# Designing an antibody Fv against a Spirurina Sm domain-containing protein

Our target is an Sm domain-containing protein from Spirurina: MLDREDLGVRRWLGKILRLELTDGRTIEGKFVCTDNAPNIILSGCKEQWKNELQSRTVGLVMANGKHIRSINLVHGTTDEG

Our starting Fv, numbered sequentially along each chain: VH: EVTLKESGPALVKPTQTLTLTCTFSGFSLSTSNMGLGWIRQPPGKALEWLANIYRSDKKLYNPSLKNRLTISKDTSKNQVVLTMTNMDPVDTATYYCARPNFWSLSVWGQGTMVTVSS VL: DIQMTQSPSSLSASVGDRVTITCLASEDLEIGLAWYQQKPGKAPKLLIYAADQLESGVPSRFSGSGSGTDYTLTISSLQPEDFATYYCQQTFDDPLTFGGGTKVEIK

Folding the sequences together gives this model.
């Protein structure tokens, strides 16, 4: 669960984030805003289901904090970073 | 540390088949979502993408060269192999392997120069 | 196929100059664009990914901007080690395609 009061994630505005969702999707995109719900909004997103190795472009994604298992900052040099 | 190294012949005669091997370390194609790909660059010219291969054995090829290219992997040897048939002097280039992700070609090998001439 | 038109094809500049290189895509890439630096005899080196994200270890004088079809690489204060050829590359759709390159030379 994302905790808005101690949220360090706002430092990542404008960065590429990788979200792992509880439904088995991985979303990578540019972090453009967050709200009180809390939601994380990403643009220019790539989506990949855990049982599929192909990704697809999905544009703008709003992910509710209760559906987010993990958030990571994406670095250009590794997929595991 | 991820490393990539290309190997293959420096000289190929026209009509022969080129076989290039990319040997990699620091990751495994059997457990990573990332793949490996091949790019070439003729002397003094721009970069041209050739092919990618992924963990699932999904393969993508440049459509202009699809009939001449075959990419494969041997995960036990940490190798990816590119085969290009019917070589011609216009195929003279430096051939690179590289590691793609969603956003870039993040790690490149040093490249291997292949000259096609009689 | 997505065509990448890079301009200028070459430029001459002095140490300390602000340098701007542009890349136009034939289709909307959203943010799927990377920039590379290549020195003679070397493999390309990643500078910028996802249009504006600076790769780790790349000096902060490099920056990227743009979205859609129009993208820019900027070097805010050119250094001697920056004389190289620069390439853009779209990562939006297959086949992956590169710009024609921009050679940055010392004036």
């Amino acid at each position: 669960m994302l905790d808005r009061e101690d949220l360090g994630v706002r430092r990542w505005l404008g960065k590429i984030l990788r979200l792992e969702l509880t439904d088995g999707r991985t979303i990578e995109g540019k972090f453009v805003c967050t709200d009180n719900a809390p939601n994380i909004i990403l643009s220019g997103c790539k989506e990949q289901w855990k049982n599929e190795l192909q990704s697809r472009t999905v544009g703008l994604v709003m992910a509710n904090g209760k559906h987010i298992r993990s958030i990571n900052l994406v670095h250009g040099t590794t997929d595991e970073g | 540390e991820v490393t990539l190294k290309e190997s293959g012949p420096a000289l190929v005669k026209p009509t022969q088949t080129l076989t290039l091997t990319c040997t990699f370390s620091g990751f495994s194609l059997s457990t990573s979502n990332m793949g490996l790909g091949w790019i070439r660059q003729p002397p003094g010219k721009a970069l041209e993408w050739l092919a990618n291969i992924y963990r699932s054995d999904k393969k993508l090829y440049n459509p202009s060269l699809k009939n001449r290219l075959t990419i494969s992997k041997d995960t036990s040897k940490n190798q990816v192999v590119l085969t290009m048939t019917n070589m011609d002097p216009v195929d003279t280039a430096t051939y690179y392997c590289a590691r793609p992700n969603f956003w870039s070609l993040s790690v490149w090998g040093q490249g291997t120069m292949v000259t096609v001439s009689s | 196929d997505i065509q990448m038109t890079q301009s200028p094809s070459s430029l001459s500049a002095s140490v300390g100059d602000r340098v701007t290189i542009t890349c136009l895509a034939s289709e909307d890439l959203e943010i799927g664009l990377a920039w590379y630096q290549q020195k003679p005899g070397k493999a390309p080196k990643l500078l910028i990914y996802a249009a504006d994200q600076l790769e780790s270890g790349v000096p902060s004088r490099f920056s990227g901007s743009g979205s859609g079809t129009d993208y820019t690489l900027t070097i805010s204060s050119l250094q001697p080690e920056d004389f190289a050829t620069y390439y853009c590359q779209q990562t939006f759709d297959d086949p992956l395609t590169f710009g024609g390159g921009t050679k940055v030379e010392i004036k």

Every structure and binding outcome we discuss is computed rather than measured.

## 1. Heavy-chain W103R and S104N

Heavy-chain W103R with S104N: a worse predicted binder. In the template, our best design so far, W103 rests against target I16, E28, G29 and K46 and hydrogen-bonds to E28, while S104 only grazes G76. The candidate cannot be placed reliably. We might suspect the lost aromatic ring, but we cannot separate the substitutions.

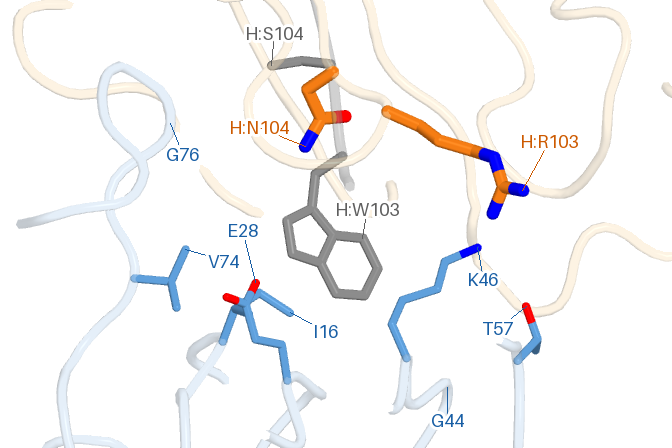
Heavy-chain W103R and S104N overlaid on the template's pose near target I16, E28, K46 and G76, with old side chains gray, new ones orange and target residues blue. Only one of the repeated predictions is pictured each time, with dashes for its possible hydrogen bonds; the discussion ignores those that don't recur across predictions.

## 2. Light-chain A50L and Q53W

Light-chain A50L with Q53W, we note, weakens predicted affinity. Both original residues touch target I16, and Q53 also meets K15 and hydrogen-bonds to the G14 backbone. No dependable pose emerges, so crowding by the larger side chains is only our inference.

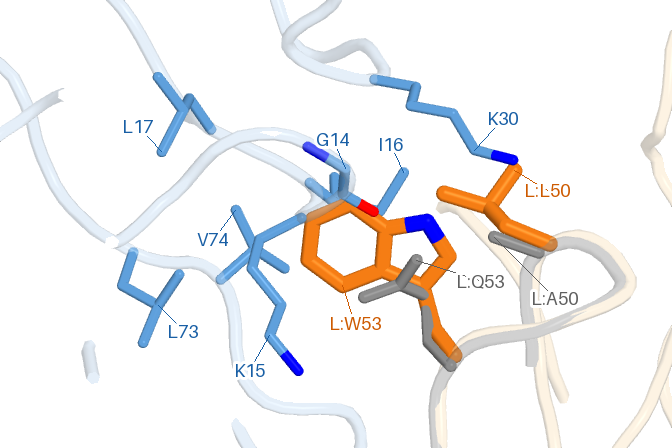
Light-chain A50L and Q53W overlaid on the template's pose near target G14, K15 and I16.

## 3. Heavy-chain Y54W and light-chain F92R

Against the template, the candidate with heavy-chain Y54W and light-chain F92R is predicted to bind better. Position 54 makes no lasting contact before or after. R92 keeps the contact with target T57 and adds a backbone hydrogen bond to K46, while light-chain E30 now reaches T57 too. That hints at the arginine without isolating it. We carry both substitutions forward.

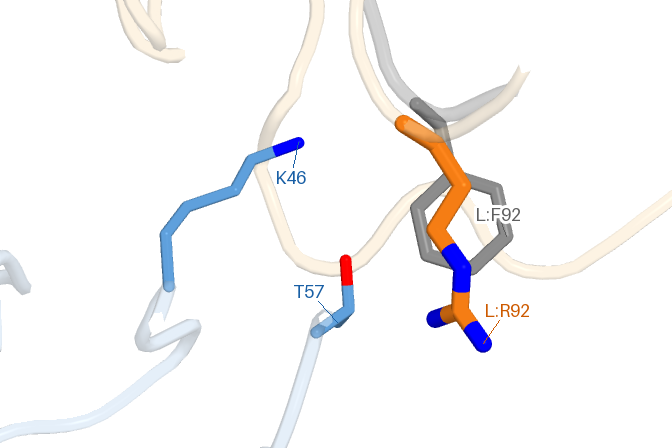
Light-chain F92R with target K46 and T57.

## 4. Heavy-chain N33S and S104Q

If we introduce heavy-chain N33S and S104Q, we see far looser predicted binding. N33 has no stable partner, S104 merely brushes target G76, and the candidate's placement is uncertain. The contacts do not explain this loss.

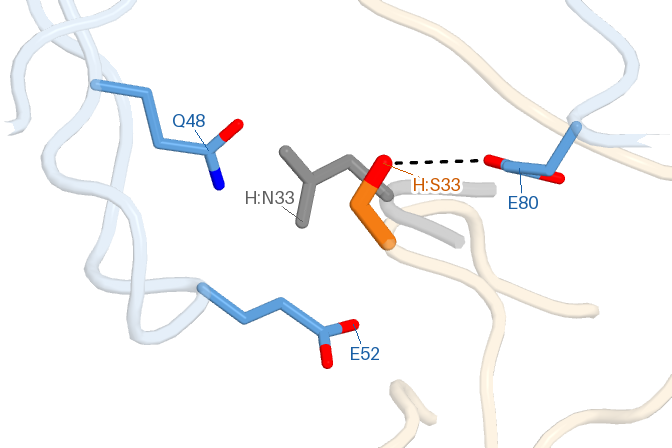
Heavy-chain N33S with target Q48, E52 and E80.

## 5. Light-chain D52Y

We evaluate light-chain D52Y, which badly hurts computed binding. D52 forms a salt bridge with target K30, and a bulky, neutral tyrosine cannot supply that charge. We have no trustworthy new pose, but this substitution stands alone, so we can reasonably infer that the aspartate matters.

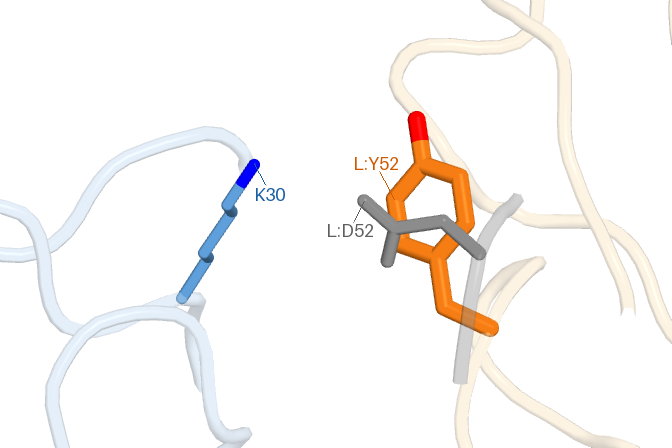
Light-chain D52Y with target K30.

## 6. Light-chain T91E

With light-chain T91E, the modelled hold on the target loosens sharply. T91 makes a backbone hydrogen bond to target K46. You might expect a glutamate to suit that lysine, yet the candidate finds no convincing pose. Perhaps a longer side chain disturbs the backbone's approach.

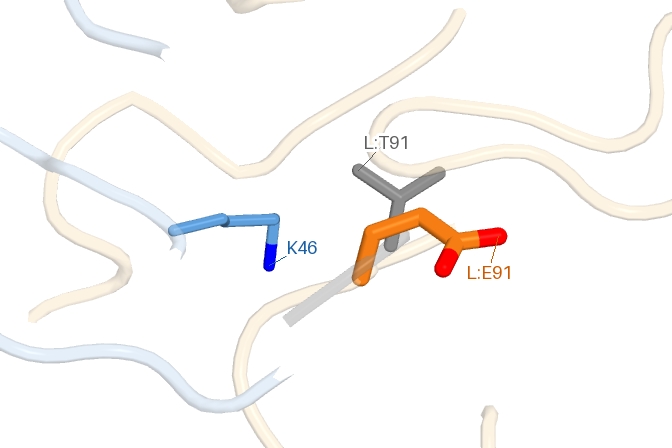
Light-chain T91E with target K46.

## 7. Light-chain Y49I and A50D

Light-chain Y49I with A50D: a far worse predicted binder. The framework residue Y49 lies against target G76 and hydrogen-bonds to the backbone of V74 and G76, while A50 touches I16. The new arrangement is unresolved. Losing the hydroxyl could be costly, as could putting a charge beside hydrophobic I16.

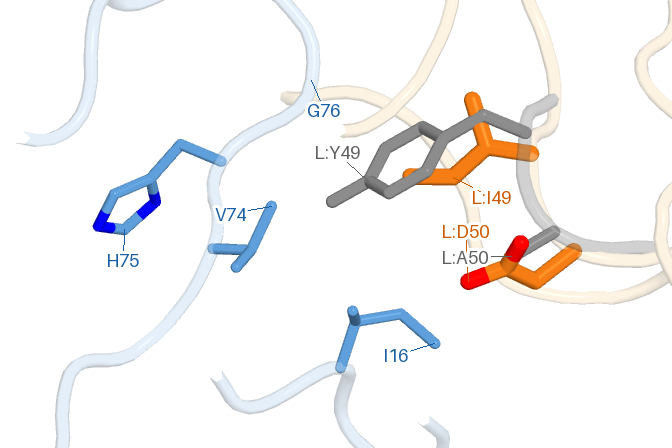
Light-chain Y49I and A50D overlaid on the template's pose near target I16, V74 and G76.

## 8. Heavy-chain W103M and light-chain A50V

Heavy-chain W103M with light-chain A50V, we note, greatly weakens predicted affinity. W103 and A50 converge on target I16, and methionine cannot reproduce the tryptophan's hydrogen bond to E28. Without a reliable pose, we can only suggest that this patch prefers a broad ring alongside a small side chain.

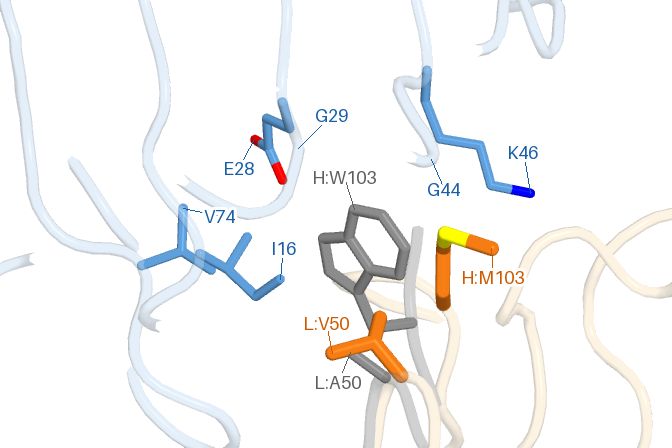
Heavy-chain W103M and light-chain A50V overlaid on the template's pose near target I16, E28 and K46.

## 9. Light-chain Y49F and D52S

Compared with the template, the light-chain Y49F and D52S candidate is predicted to bind worse. F49 fits against target I16, V74, H75 and G76 but gives up the tyrosine's hydrogen bonds, and S52 loses the salt bridge to K30. Wider packing apparently cannot repay these polar losses.

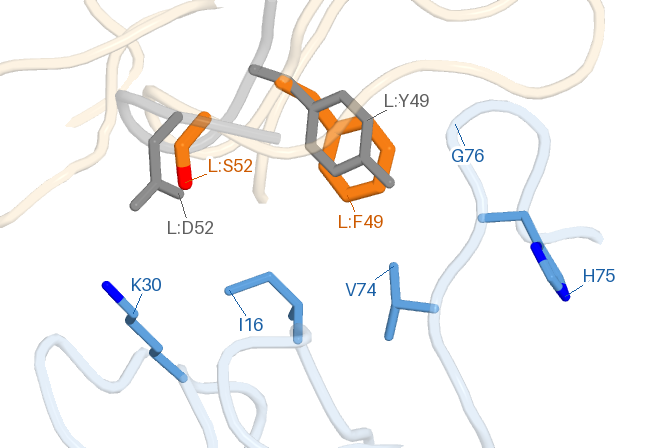
Light-chain Y49F and D52S with target I16, K30, V74 and G76.

## 10. Heavy-chain F102Q

If we introduce heavy-chain F102Q, predicted binding stays about level. F102 lies across target E28, K46, Q48 and S55. Glutamine keeps E28 and K46, loses Q48 and hydrogen-bonds to S55, plausibly an even trade. We keep the template.

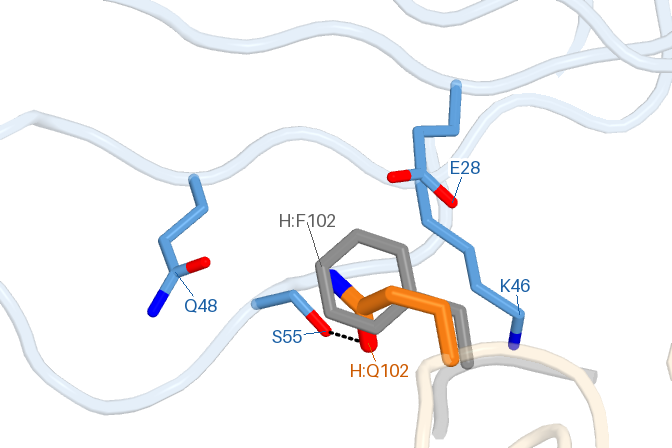
Heavy-chain F102Q with target E28, K46, Q48 and S55.

## 11. Heavy-chain F102W

We evaluate heavy-chain F102W, which helps computed binding. In this CDR-H3 position, tryptophan retains all the phenylalanine's partners and adds target T26 and E47. Even polar residues offer carbon surfaces to lean on, and the larger ring probably covers more of them. This candidate becomes the template.

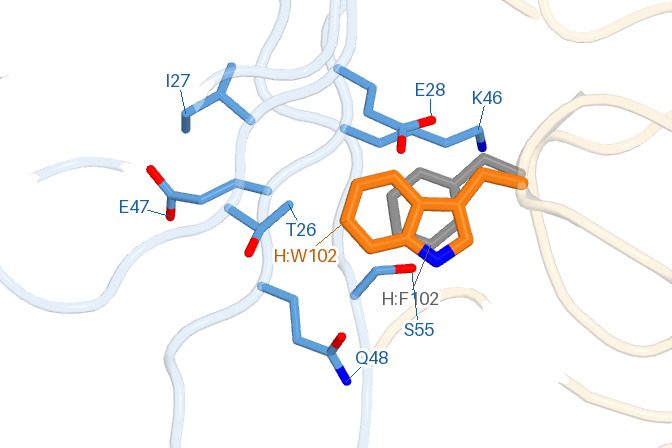
Heavy-chain F102W with target T26, E28, K46, E47, Q48 and S55.

## 12. Heavy-chain W102Y and light-chain E30I

With heavy-chain W102Y and light-chain E30I, the modelled hold loosens greatly. Y102 hydrogen-bonds to target Q48 but no longer reaches T26 or E47. I30 keeps the contact with T57 and adds G44, while shedding a negative charge. Since phenylalanine and glutamine are both workable at 102, we should hesitate to blame the smaller ring alone.

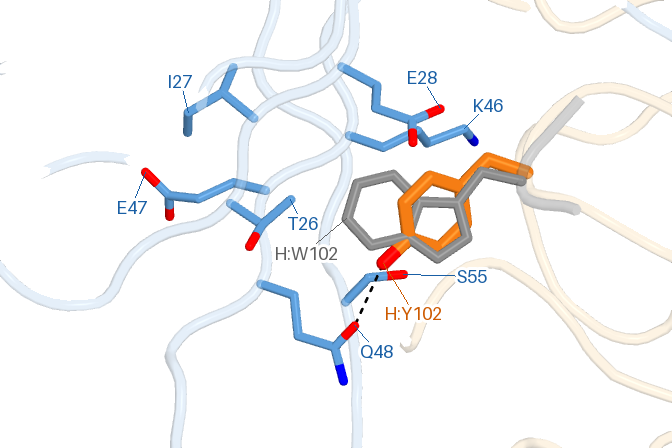
Heavy-chain W102Y with target T26, E28, K46, E47, Q48 and S55.

## 13. Heavy-chain K58V and light-chain T91Y

Heavy-chain K58V with light-chain T91Y: a much worse predicted binder. K58 lies along target L53 and Q54, making a hydrogen bond to the L53 backbone that valine's side chain cannot offer. Tyrosine adds bulk where T91 makes its backbone bond to K46. Either could be responsible, and we have no credible pose to consult.

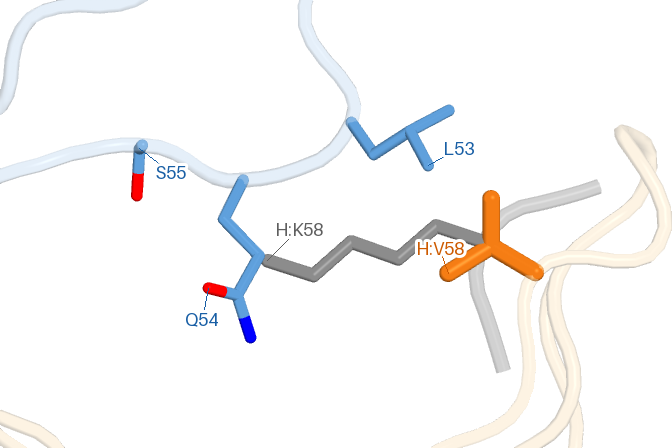
Heavy-chain K58V with target L53, Q54 and S55.

## 14. Heavy-chain S106Q

Heavy-chain S106Q, we note, leaves predicted affinity about as it is. Serine hydrogen-bonds to the target G76 backbone and touches T77, whereas glutamine only skims them. Light-chain L46 also loses its packing against G76, and light-chain E55 against T77. These contacts seem dispensable, but the template stays.

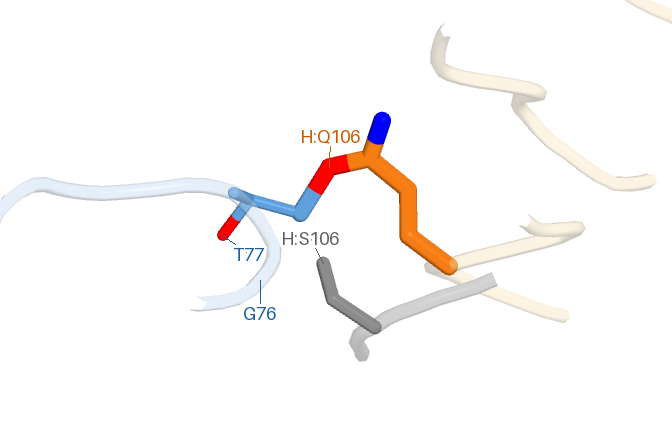
Heavy-chain S106Q with target G76 and T77.

## 15. Heavy-chain R99H and S104Q

Set against the template, the heavy-chain R99H and S104Q candidate is predicted to bind far worse. In the template, R99 only brushes target T77, T78 and D79, and S104 grazes G76. The candidate has no settled placement. S104Q also appears in candidate 4, making it a suspect, although we never see it alone.

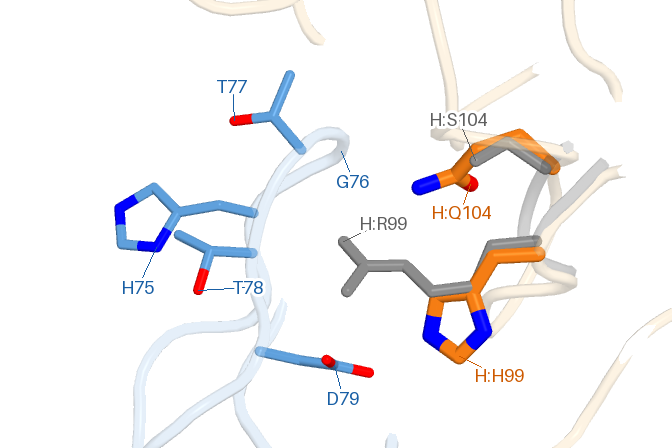
Heavy-chain R99H and S104Q overlaid on the template's pose near target G76, T77, T78 and D79.

## 16. Heavy-chain S56N and K58N

If we introduce heavy-chain S56N and K58N, we see tighter predicted binding. S56 hardly reaches target L53, but N56 rests against it and hydrogen-bonds to its backbone. N58 preserves the lysine's interactions with L53 while releasing Q54, and light-chain R92 gains a backbone hydrogen bond to T57. Short amides appear to suit this target loop, and both go into the template.

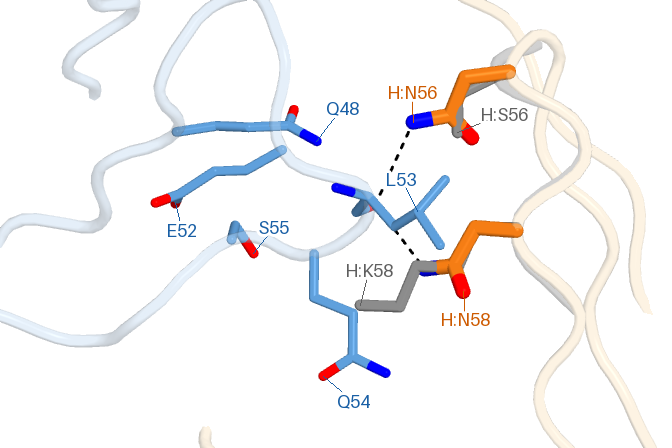
Heavy-chain S56N and K58N with target E52, L53 and Q54.

## 17. Light-chain L29I and Q53N

We evaluate light-chain L29I with Q53N, which hurts computed binding. Position 29 has no steady partner either way. N53 keeps the hydrogen bond to the target G14 backbone but loses I16, presumably because it is shorter. Elsewhere, gains such as light-chain Y49 meeting I16 come with losses such as heavy-chain W102 leaving T26, so the cause may be distributed.

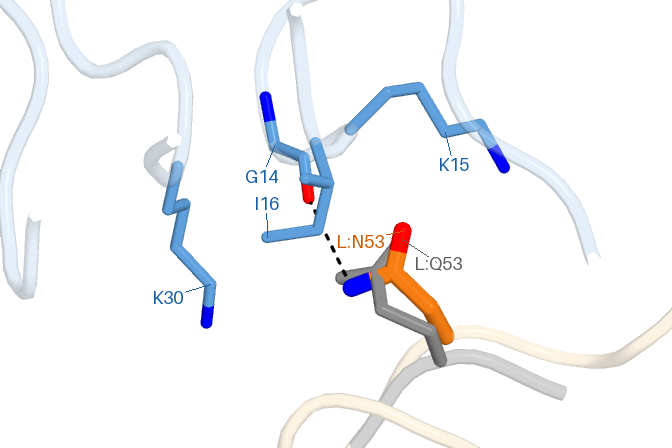
Light-chain Q53N with target G14, K15 and I16.

## 18. Heavy-chain N33T

With heavy-chain N33T, the modelled hold is essentially unchanged. Threonine meets target E28, where asparagine has no lasting contact. Meanwhile, heavy-chain S106 gains packing against G76, and heavy-chain N101 loses its hydrogen bond to that residue's backbone. The effects may cancel, and we keep the template.

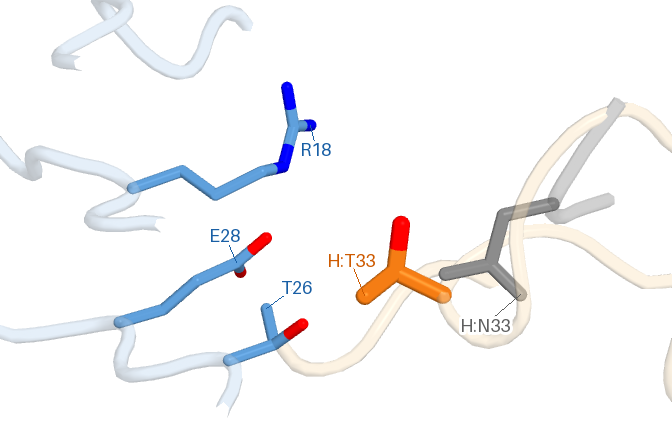
Heavy-chain N33T near target R18, T26 and E28, with the template overlaid on the candidate's pose.

## What this target wants

Our best design is candidate 16, carrying heavy-chain Y54W, S56N, K58N and F102W with light-chain F92R. It is predicted to bind far better than the start, with moderate confidence in the modelled interface.

Here is its sequence: VH: EVTLKESGPALVKPTQTLTLTCTFSGFSLSTSNMGLGWIRQPPGKALEWLANIWRNDNKLYNPSLKNRLTISKDTSKNQVVLTMTNMDPVDTATYYCARPNWWSLSVWGQGTMVTVSS VL: DIQMTQSPSSLSASVGDRVTITCLASEDLEIGLAWYQQKPGKAPKLLIYAADQLESGVPSRFSGSGSGTDYTLTISSLQPEDFATYYCQQTRDDPLTFGGGTKVEIK

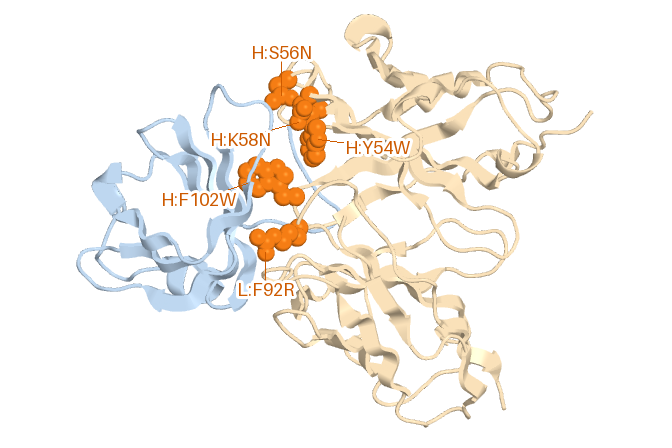
The final complex, with the target pale blue, the binder pale orange and side chains that differ from the start as orange spheres.

The predictions favor an aromatic center: heavy-chain W102 spread over the target strands around E28 and K46, and heavy-chain W103 covering I16 and hydrogen-bonding to E28. Around it, they favor light-chain D52 opposite target K30, a small light-chain A50 beside I16, and side chains that hydrogen-bond to the target's backbone: light-chain Y49 at V74, light-chain Q53 at G14, and heavy-chain N56 and N58 at L53. Light-chain R92, near K46 and T57, is favored together with heavy-chain W54.

They most clearly disfavor tyrosine in place of light-chain D52 and glutamate in place of light-chain T91. Paired substitutions also caution us against enlarging light-chain A50 or heavy-chain S104, removing the ring of heavy-chain W103, or dropping the hydroxyl of light-chain Y49.